The target is a DUF86 domain-containing protein from Acidobacteriota.

Target sequence: MKSRNDKLFLYDILESCKRIGEYTGGIEENVFKESRMLQDALVRNIEIIGEAAKNLTTEITDANSDLPWKEIMRMRDKIIHHYFRIDLDVVWQTVTFDIPVLEKRVAEIYEGLEDN

Starting antibody Fv, with heavy chain (HC) and light chain (LC) each numbered sequentially: VH: QVQLQQSDAELVKPGASVKISCKASGYTYNNLWIHWVKQKPEQGLEWIGYINMNDGVTKYNEKFKGKATLTADKSSSTAYMQLNSLTSEDSAVYFCKMLPGEYWGQGTTLTVSS VL: DIVMTQSQKFMSTSLGNRVSVTCKASQNVLFSLAWFQQKPGQSPKTLIYSSFARQSGVPDRFTGSGSGTDFTLTINNVQSEDLAEYFCQQNYASPNTFGGGTKLEIK

The predicted pose of the binder on its target:
């Protein structure tokens, strides 16, 4: 069922946003910049958000066209430069400023869906 | 209520230095950045740089390296911007802005006059 | 540096109308884009951040849309207090550059 699947993918987005918040909670910017494992974990969750968004039906994305779905789906690709280098400043700004904003709006969409 | 309170307007002579303060209060963020912005009449807004209040890490617009020095006192939640070797081109209103939250200070007018 | 372009420097409208202020980035900035309102003699006031999110206390007649390189601030049901200059700023990469501004005049 397409609406049931949309709710599952929205949930996946929310769980990855939550993990990003947990991984960055109480972490200073310089600690992030020195931890390759943290960097990789954050980029992976950004990728999961994008992949889950790609699976949403147009019924959801058209009804919520205020959200930047195209850029949400492609966040990982825009963060990684040539030769697969991670732009650490962009990652940090994305996870500290934009991801919490996205999480709030996606949660509203999720809670507005019928369980049928 | 989140508030950014900046220091008072300054009138200074060319060649002098000035230090502008920005005190943050009423926020709940665990990680806080203070950005500095210059506005000249009819020339729009220019980003100077930021300082992270938690670890003191700074980033500067290349245009302002050597002109501006950003520092912070975490215990008082106050950021500072020092402007050196002042000229008439430095006459502007200077704002601080908080991230997260995008809250603005009231501005500090700097007039460099001989 | 990422150049932010607001091609309309001045706009004129009437009370109750709908107006759209545009901002174009010279490269993709994802959705790391904010809109500010500034009235003469005042500090900027944030309207929209992360391209779509309305700041606390901002009326819902202000909406942000777009992503990547093309962004729009839409003001529905324009009120007399909306007489101001409107700026965009990208927070994607340093330096965090601003658009040149759009002055809205209300007849």
């Amino acid at each position: 069922m397409k609406s049931r699947n949309d709710k599952l993918f929205l949930y996946d987005i929310l769980e990855s946003c939550k993990r990003i918040g947990e991984y960055t909670g109480g972490i200073e910017e310089n600690v992030f910049k020195e931890s390759r494992m943290l960097q990789d974990a954050l980029v992976r969750n950004i990728e999961i958000i994008g992949e889950a968004a790609k699976n949403l039906t147009t019924e959801i994305t058209d009804a919520n066209s205020d959200l930047p779905w195209k850029e949400i789906m492609r966040m990982r690709d825009k963060i990684i430069h040539h030769y697969f280098r991670i732009d650490l400043d962009v990652v940090w700004q994305t996870v500290t400023f934009d991801i919490p904003v996205l999480e709030k709006r996606v949660a509203e969409i999720y809670e507005g869906l019928e369980d049928n | 209520q989140v508030q950014l309170q900046q220091s008072d307007a300054e009138l200074v002579k060319p060649g002098a230095s000035v230090k502008i303060s920005c005190k943050a209060s009423g926020y709940t963020y665990n990680n806080l950045w203070i950005h500095w912005v210059k506005q000249k009449p009819e020339q729009g807004l220019e980003w100077i740089g930021y300082i992270n209040m938690n670890d003191g890490v700074t980033k500067y617009n290349e245009k302002f390296k050597g002109k501006a020095t950003l520092t912070a006192d975490k215990s008082s939640s106050t950021a500072y911007m020092q402007l050196n070797s002042l000229t008439s081109e430095d006459s502007a209103v200077y704002f601080c802005k908080m991230l997260p939250g995008e809250y603005w200070g009231q501005g500090t007018t700097l007039t460099v006059s001989s | 540096d990422i150049v932010m372009t607001q091609s309309q420097k001045f706009m004129s409208t009437s009370l109750g109308n709908r107006v759209s202020v545009t901002c174009k980035a010279s490269q993709n900035v994802l959705f790391s884009l904010a809109w500010f309102q500034q009235k003469p003699g005042q500090s900027p006031k944030t309207l929209i951040y992360s391209s779509f999110a309305r700041q606390s206390g901002v009326p819902d007649r202000f909406t942000g849309s777009g992503s990547g390189t093309d962004f729009t601030l839409t003001i529905n049901n324009v009120q007399s207090e909306d007489l101001a200059e409107y700026f965009c700023q990208q927070n994607y990469a340093s330096p965090n550059t601003f658009g040149g501004g759009t002055k809205l005049e209300i007849k």

All structures and outcomes described here are computed predictions, not laboratory measurements.

## Variant 1

The mutations are HC P100G, LC L30W and LC Y49L. Originally, HC P100 rests on target F97, LC L30 on target E71, M75 and K78, and LC Y49 on target V101. In a word, the predicted effect is neutral, so the starting sequence remains the working design. The glycine loses contact, but the tryptophan hydrogen-bonds to target E71 and the leucine reaches both F97 and V101. Gains and losses may cancel.

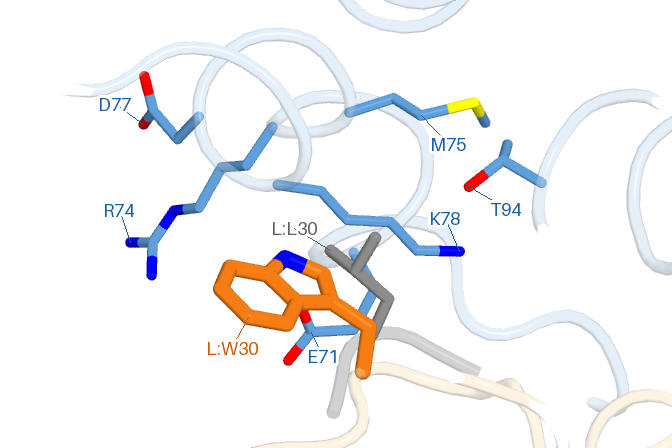
LC L30W near target E71, M75, D77 and K78, with the old side chain gray, the new one orange and target residues blue. The close-ups each come from a single predicted structure, whose polar contacts are dashed; the text goes by what most predictions agree on, which may be fewer bonds.

## Variant 2

HC W33Q replaces a ring lying against target W92 and F97, while LC N91Q lengthens a residue that grazes target Q93. Interaction with the target is predicted to be favoured, and this becomes the working design. HC Q33 keeps the F97 contact and hydrogen-bonds to Q93, while LC Q91 remains marginal. HC N31 now meets target W92, and HC Y50 and V57 meet E29. Removing the bulky ring may let these neighbours settle closer, though neither mutation is tested alone.

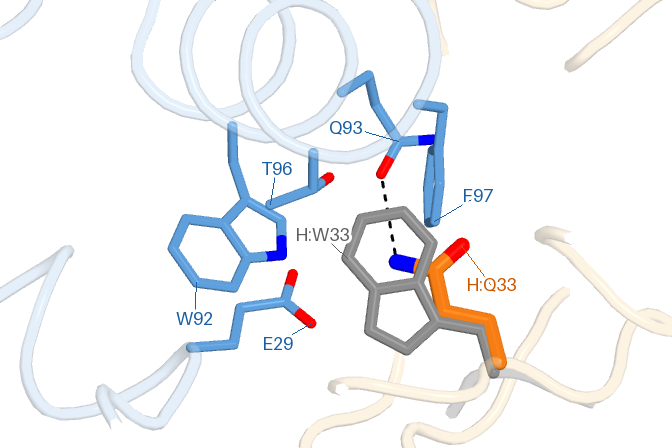
HC W33Q beside target W92, Q93 and F97.

## Variant 3

LC S51P and LC F52T alter CDR-L2, where the serine brushes target P68 and the phenylalanine covers L67, P68, V101 and R105. When they are introduced, predicted binding is greatly weakened, and the pair is dropped. No reliable pose emerges. Threonine is probably too small for this largely hydrophobic patch, and proline may distort the loop.

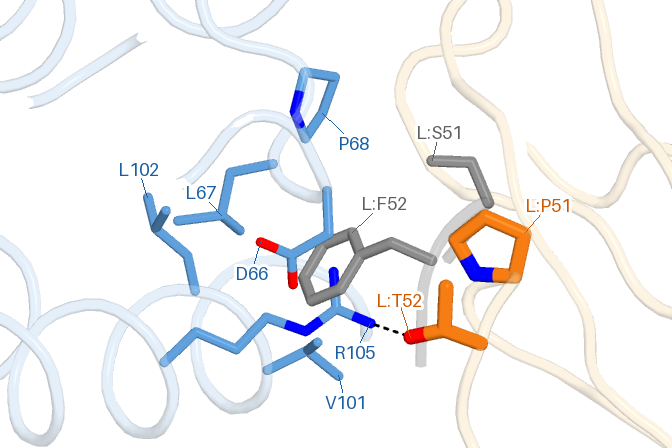
LC F52T and S51P near target L67, P68, V101 and R105.

## Variant 4

LC S51G removes the light touch on target P68. LC Y92S replaces a tyrosine that lies on target V90 and hydrogen-bonds to the K78 backbone. This binder is expected to engage less tightly than the working design and is set aside. The glycine makes no lasting contact, and the serine scarcely reaches K78 or V90. Lost packing or a looser loop could be responsible.

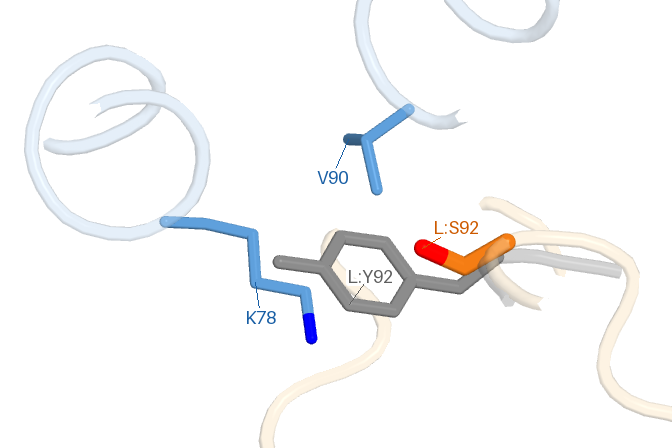
LC Y92S beside target K78 and V90.

## Variant 5

LC L30F enlarges the residue against target E71, M75 and K78. LC S50T adds a methyl to a serine that touches target V101 and hydrogen-bonds to D98. The modelled interface binds about the same, so the working design stands. The phenylalanine trades M75 for D77, and both LC T50 and S32 lack hydrogen bonds to D98. New packing by LC F31 on target E71 and K78 may compensate.

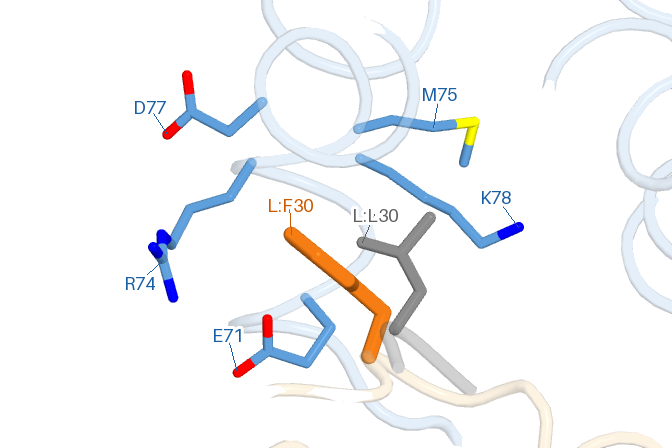
LC L30F among target E71, M75, D77 and K78.

## Variant 6

HC N52A and LC S32V replace residues that hydrogen-bond to target E29 and D98, respectively. The prediction is much worse, with no dependable pose, and neither is kept. Variant 5 tolerates losing the D98 bond, so the likelier causes are crowding by valine, loss of the E29 bond, or the combination.

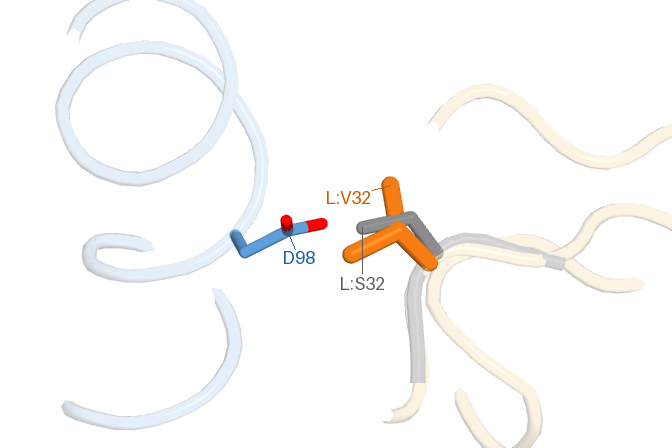
LC S32V next to target D98.

## Variant 7

HC N31D puts a charge on a residue that touches target W92 and hydrogen-bonds to the I27 backbone. LC F31Y adds a hydroxyl to a ring nestled against target P68, M75 and D98. Predicted interaction is strongly disfavoured, and the variant is discarded. Its placement is uncertain, but the aspartate may be repelled by target E28 and E29, and the hydroxyl may not fit a snug site.

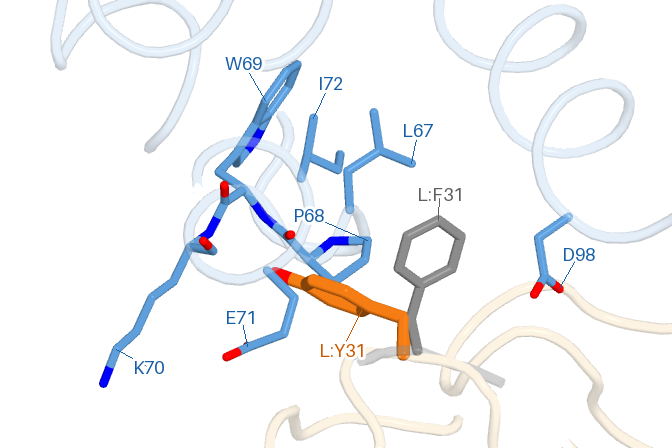
LC F31Y overlaid on the earlier pose, near target P68, E71, I72 and D98.

## Variant 8

The mutations are HC D55S, LC F31D and LC F52L. HC D55 sits near acidic target E28 and E29 and hydrogen-bonds to the E29 and N30 backbone, while the two phenylalanines share target P68. Modelled binding is sharply weakened, leaving the working design unchanged. No convincing complex forms, plausibly because both rings are lost and a carboxylate is placed near target D98.

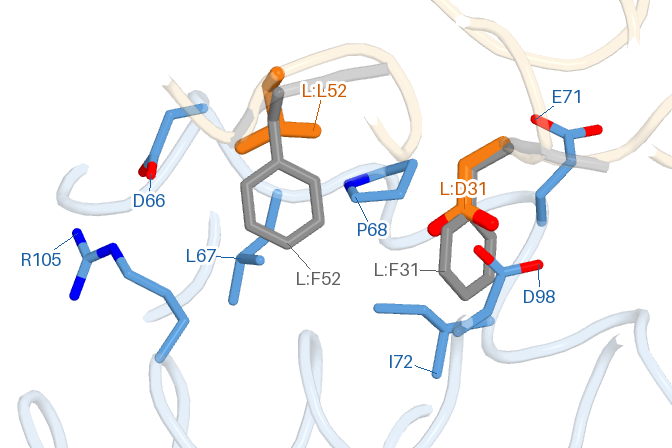
LC F31D and F52L overlaid on the earlier pose, near target L67, P68, D98 and R105.

## Variant 9

HC D55G removes that same aspartate, and HC P100E replaces the proline on target F97. This binder is predicted to engage about as tightly as the working design and is not adopted. Both new residues make only glancing contact, while HC N31 gains hydrogen bonds to target W92 and T96. Relief of charge repulsion around E28 and E29 may offset the lost contacts.

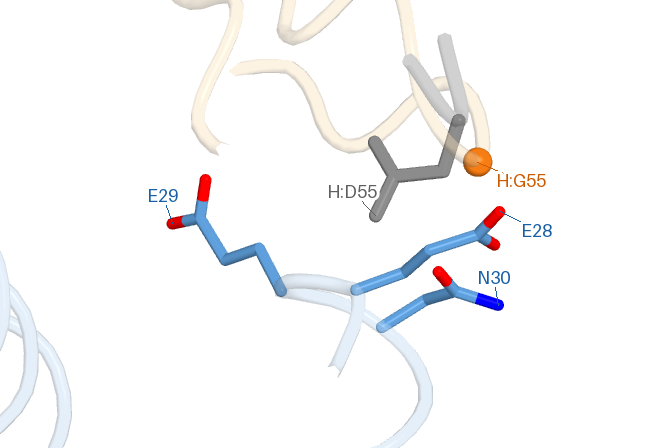
HC D55G beside target E28, E29 and N30.

## Variant 10

HC Y50N shortens a tyrosine hydrogen-bonded to target E29, HC P100Q replaces the proline on F97, and LC F52Q replaces the ring over L67, P68 and V101. The computed interface binds far worse, with no trustworthy pose, so the variant is dropped. Since HC position 100 has tolerated glycine and glutamate, the lost aromatic rings are the stronger suspects.

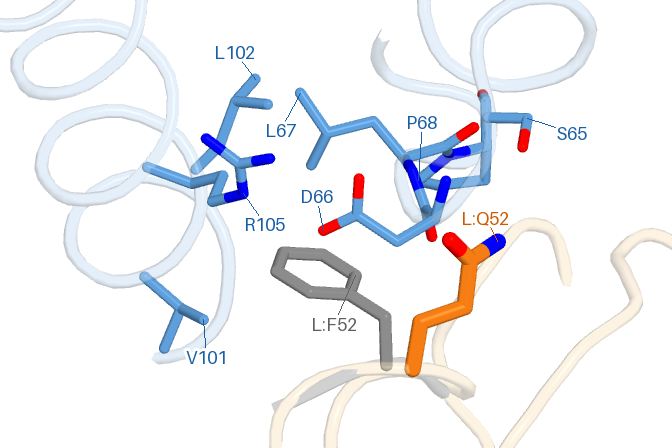
LC F52Q overlaid on the earlier pose, near target L67, P68, V101 and R105.

## Variant 11

The mutations are HC N31H, HC V57T and LC Y92K. Beforehand, the asparagine contacts target I27 and W92, the valine E29 and N30, and the tyrosine K78 and V90. The predicted result is better, and all three enter the working design.

HC H31 hydrogen-bonds to target E28 and the T24 backbone and lies against W92 and T96. HC N52 and N54 also bond to E28, and HC Q33 to E29. The threonine retains E29, and the lysine retains V90. Surrounding the two glutamates with donors plausibly helps, although no single mutation can be credited.

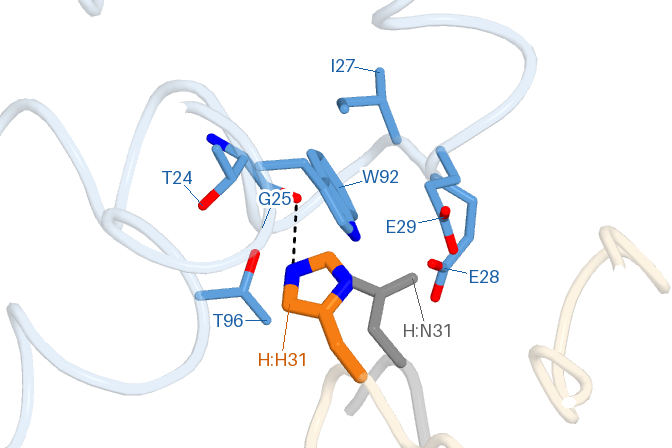
HC N31H among target T24, E28, W92 and T96.

## Variant 12

HC Q33K replaces a glutamine bonded to target E29 and Q93, LC L30G removes the side chain on M75 and K78, and LC F52R replaces the ring spanning L67 to R105. Interaction is predicted to be heavily disfavoured, and none is retained. The model finds no settled pose. Two hydrophobic contacts are sacrificed, and the arginine may repel target R105.

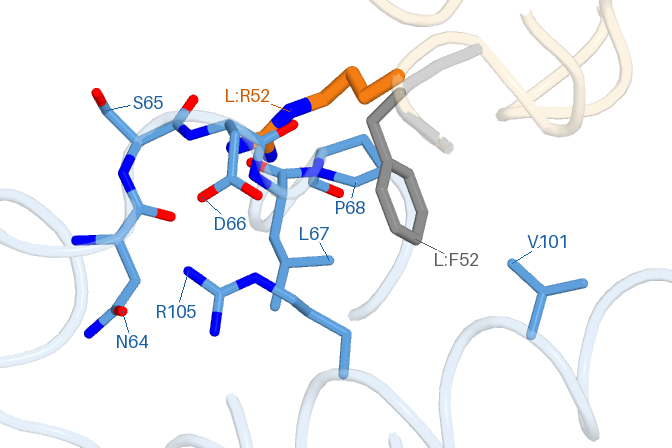
LC F52R overlaid on the earlier pose, near target L67, P68, V101 and R105.

## Variant 13

HC H31S shrinks the residue bridging target T24, E28, W92 and T96, and LC F31D replaces the ring on P68, M75 and D98. Predicted binding is severely weakened, and the working design stays. Without a credible pose the cause is unresolved. Serine probably cannot span the histidine's contacts, and LC F31D also features in variant 8's steep decline.

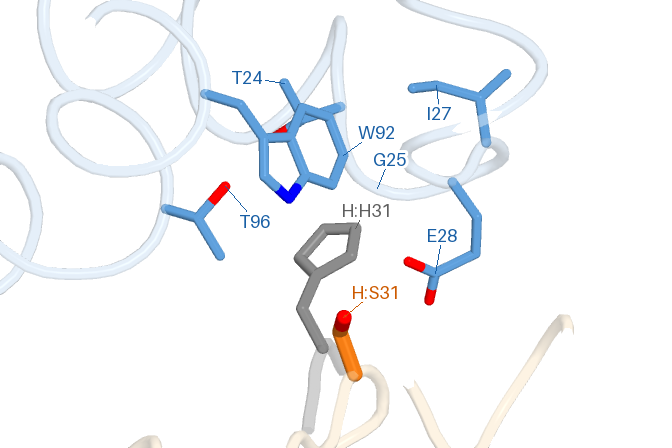
HC H31S overlaid on the earlier pose, near target T24, E28, W92 and T96.

## Variant 14

HC T57V and LC Q91N restore starting residues at positions touching target E29 and, faintly, Q93. LC S51G again removes the serine near P68. This binder is expected to engage less tightly and is set aside. The valine regains target N30, but hydrogen bonds from HC H31 to E28 and HC Q33 to E29 disappear. The threonine may support that network indirectly, though LC S51G, shared with variant 4, could also be at fault.

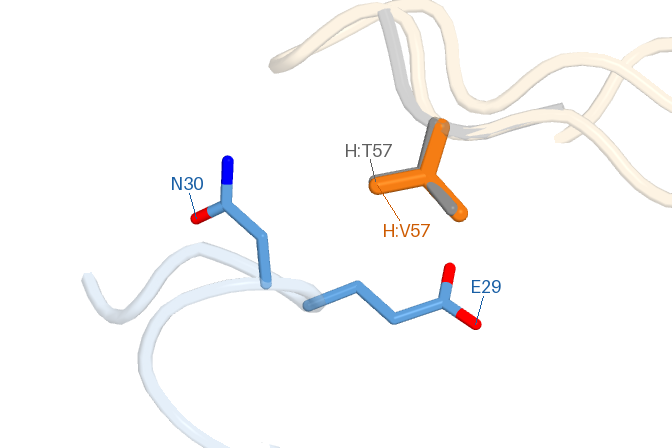
HC T57V beside target E29 and N30.

## Variant 15

HC D55S replaces the aspartate bonded to the target's E29 and N30 backbone, and HC P100L replaces the proline on F97. The modelled interface binds much worse, cannot be placed reliably, and is not pursued. Variant 9 changes both positions with little effect, so lost contacts alone do not explain this result.

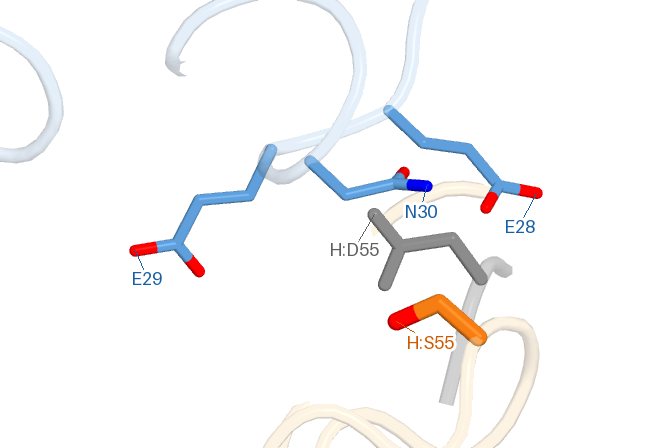
HC D55S near target E28, E29 and N30.

## Variant 16

LC F31E, S32A and Y49V replace the ring on target P68 and M75, a hydrogen-bond donor to D98, and the tyrosine on V101. The prediction is far worse, with no well-defined pose, and the working design is retained. A glutamate on a hydrophobic patch flanked by target E71 and D98 is a likely liability.

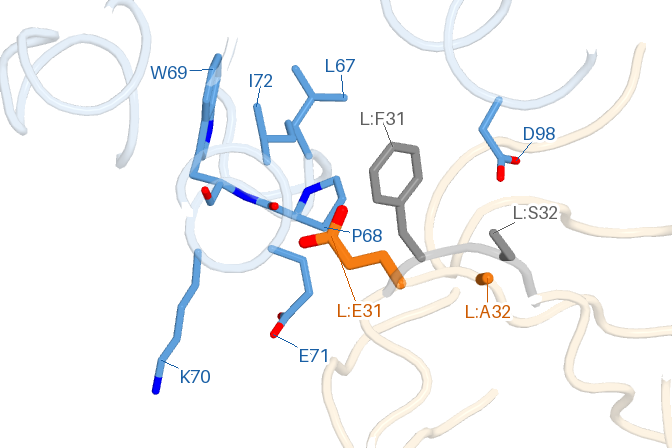
LC F31E and S32A overlaid on the earlier pose, near target P68, E71 and D98.

## What the predictions favour

The best design is variant 11, carrying HC N31H, W33Q and V57T with LC N91Q and Y92K. It is predicted to bind far better than the start, with a confidently modelled interface.

Final sequence: VH: QVQLQQSDAELVKPGASVKISCKASGYTYNHLQIHWVKQKPEQGLEWIGYINMNDGTTKYNEKFKGKATLTADKSSSTAYMQLNSLTSEDSAVYFCKMLPGEYWGQGTTLTVSS VL: DIVMTQSQKFMSTSLGNRVSVTCKASQNVLFSLAWFQQKPGQSPKTLIYSSFARQSGVPDRFTGSGSGTDFTLTINNVQSEDLAEYFCQQQKASPNTFGGGTKLEIK

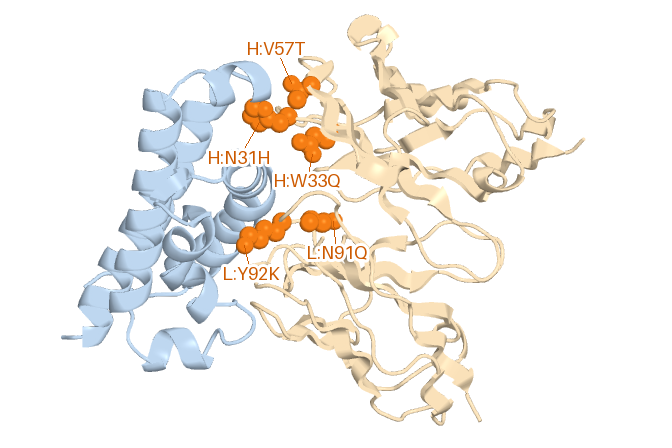
The final complex, with the target pale blue, the binder pale orange and side chains that differ from the start as orange spheres.

The predictions favour phenylalanines at LC 31 and 52, covering target L67, P68, M75 and V101. Every variant replacing either fares far worse, although each also carries other mutations. Nearby, small hydroxyl residues at LC 32 and 50 suit target D98. LC 30 accommodates leucine or an aromatic ring, and LC 92 appears to prefer a side chain long enough to reach target V90.

Around target E28 and E29, the predictions favour hydrogen-bond donors: HC H31, Q33, Y50, N52 and N54, with T57 alongside. HC L99 and P100 cover target F97, and HC K59 forms a salt bridge with target D89.

Changes best avoided on this evidence include acids at position 31 of either chain, arginine facing target R105, and glycine or proline at LC 51. Both HC D55S variants also fare far worse, so an apparent charge clash is not necessarily worth removing.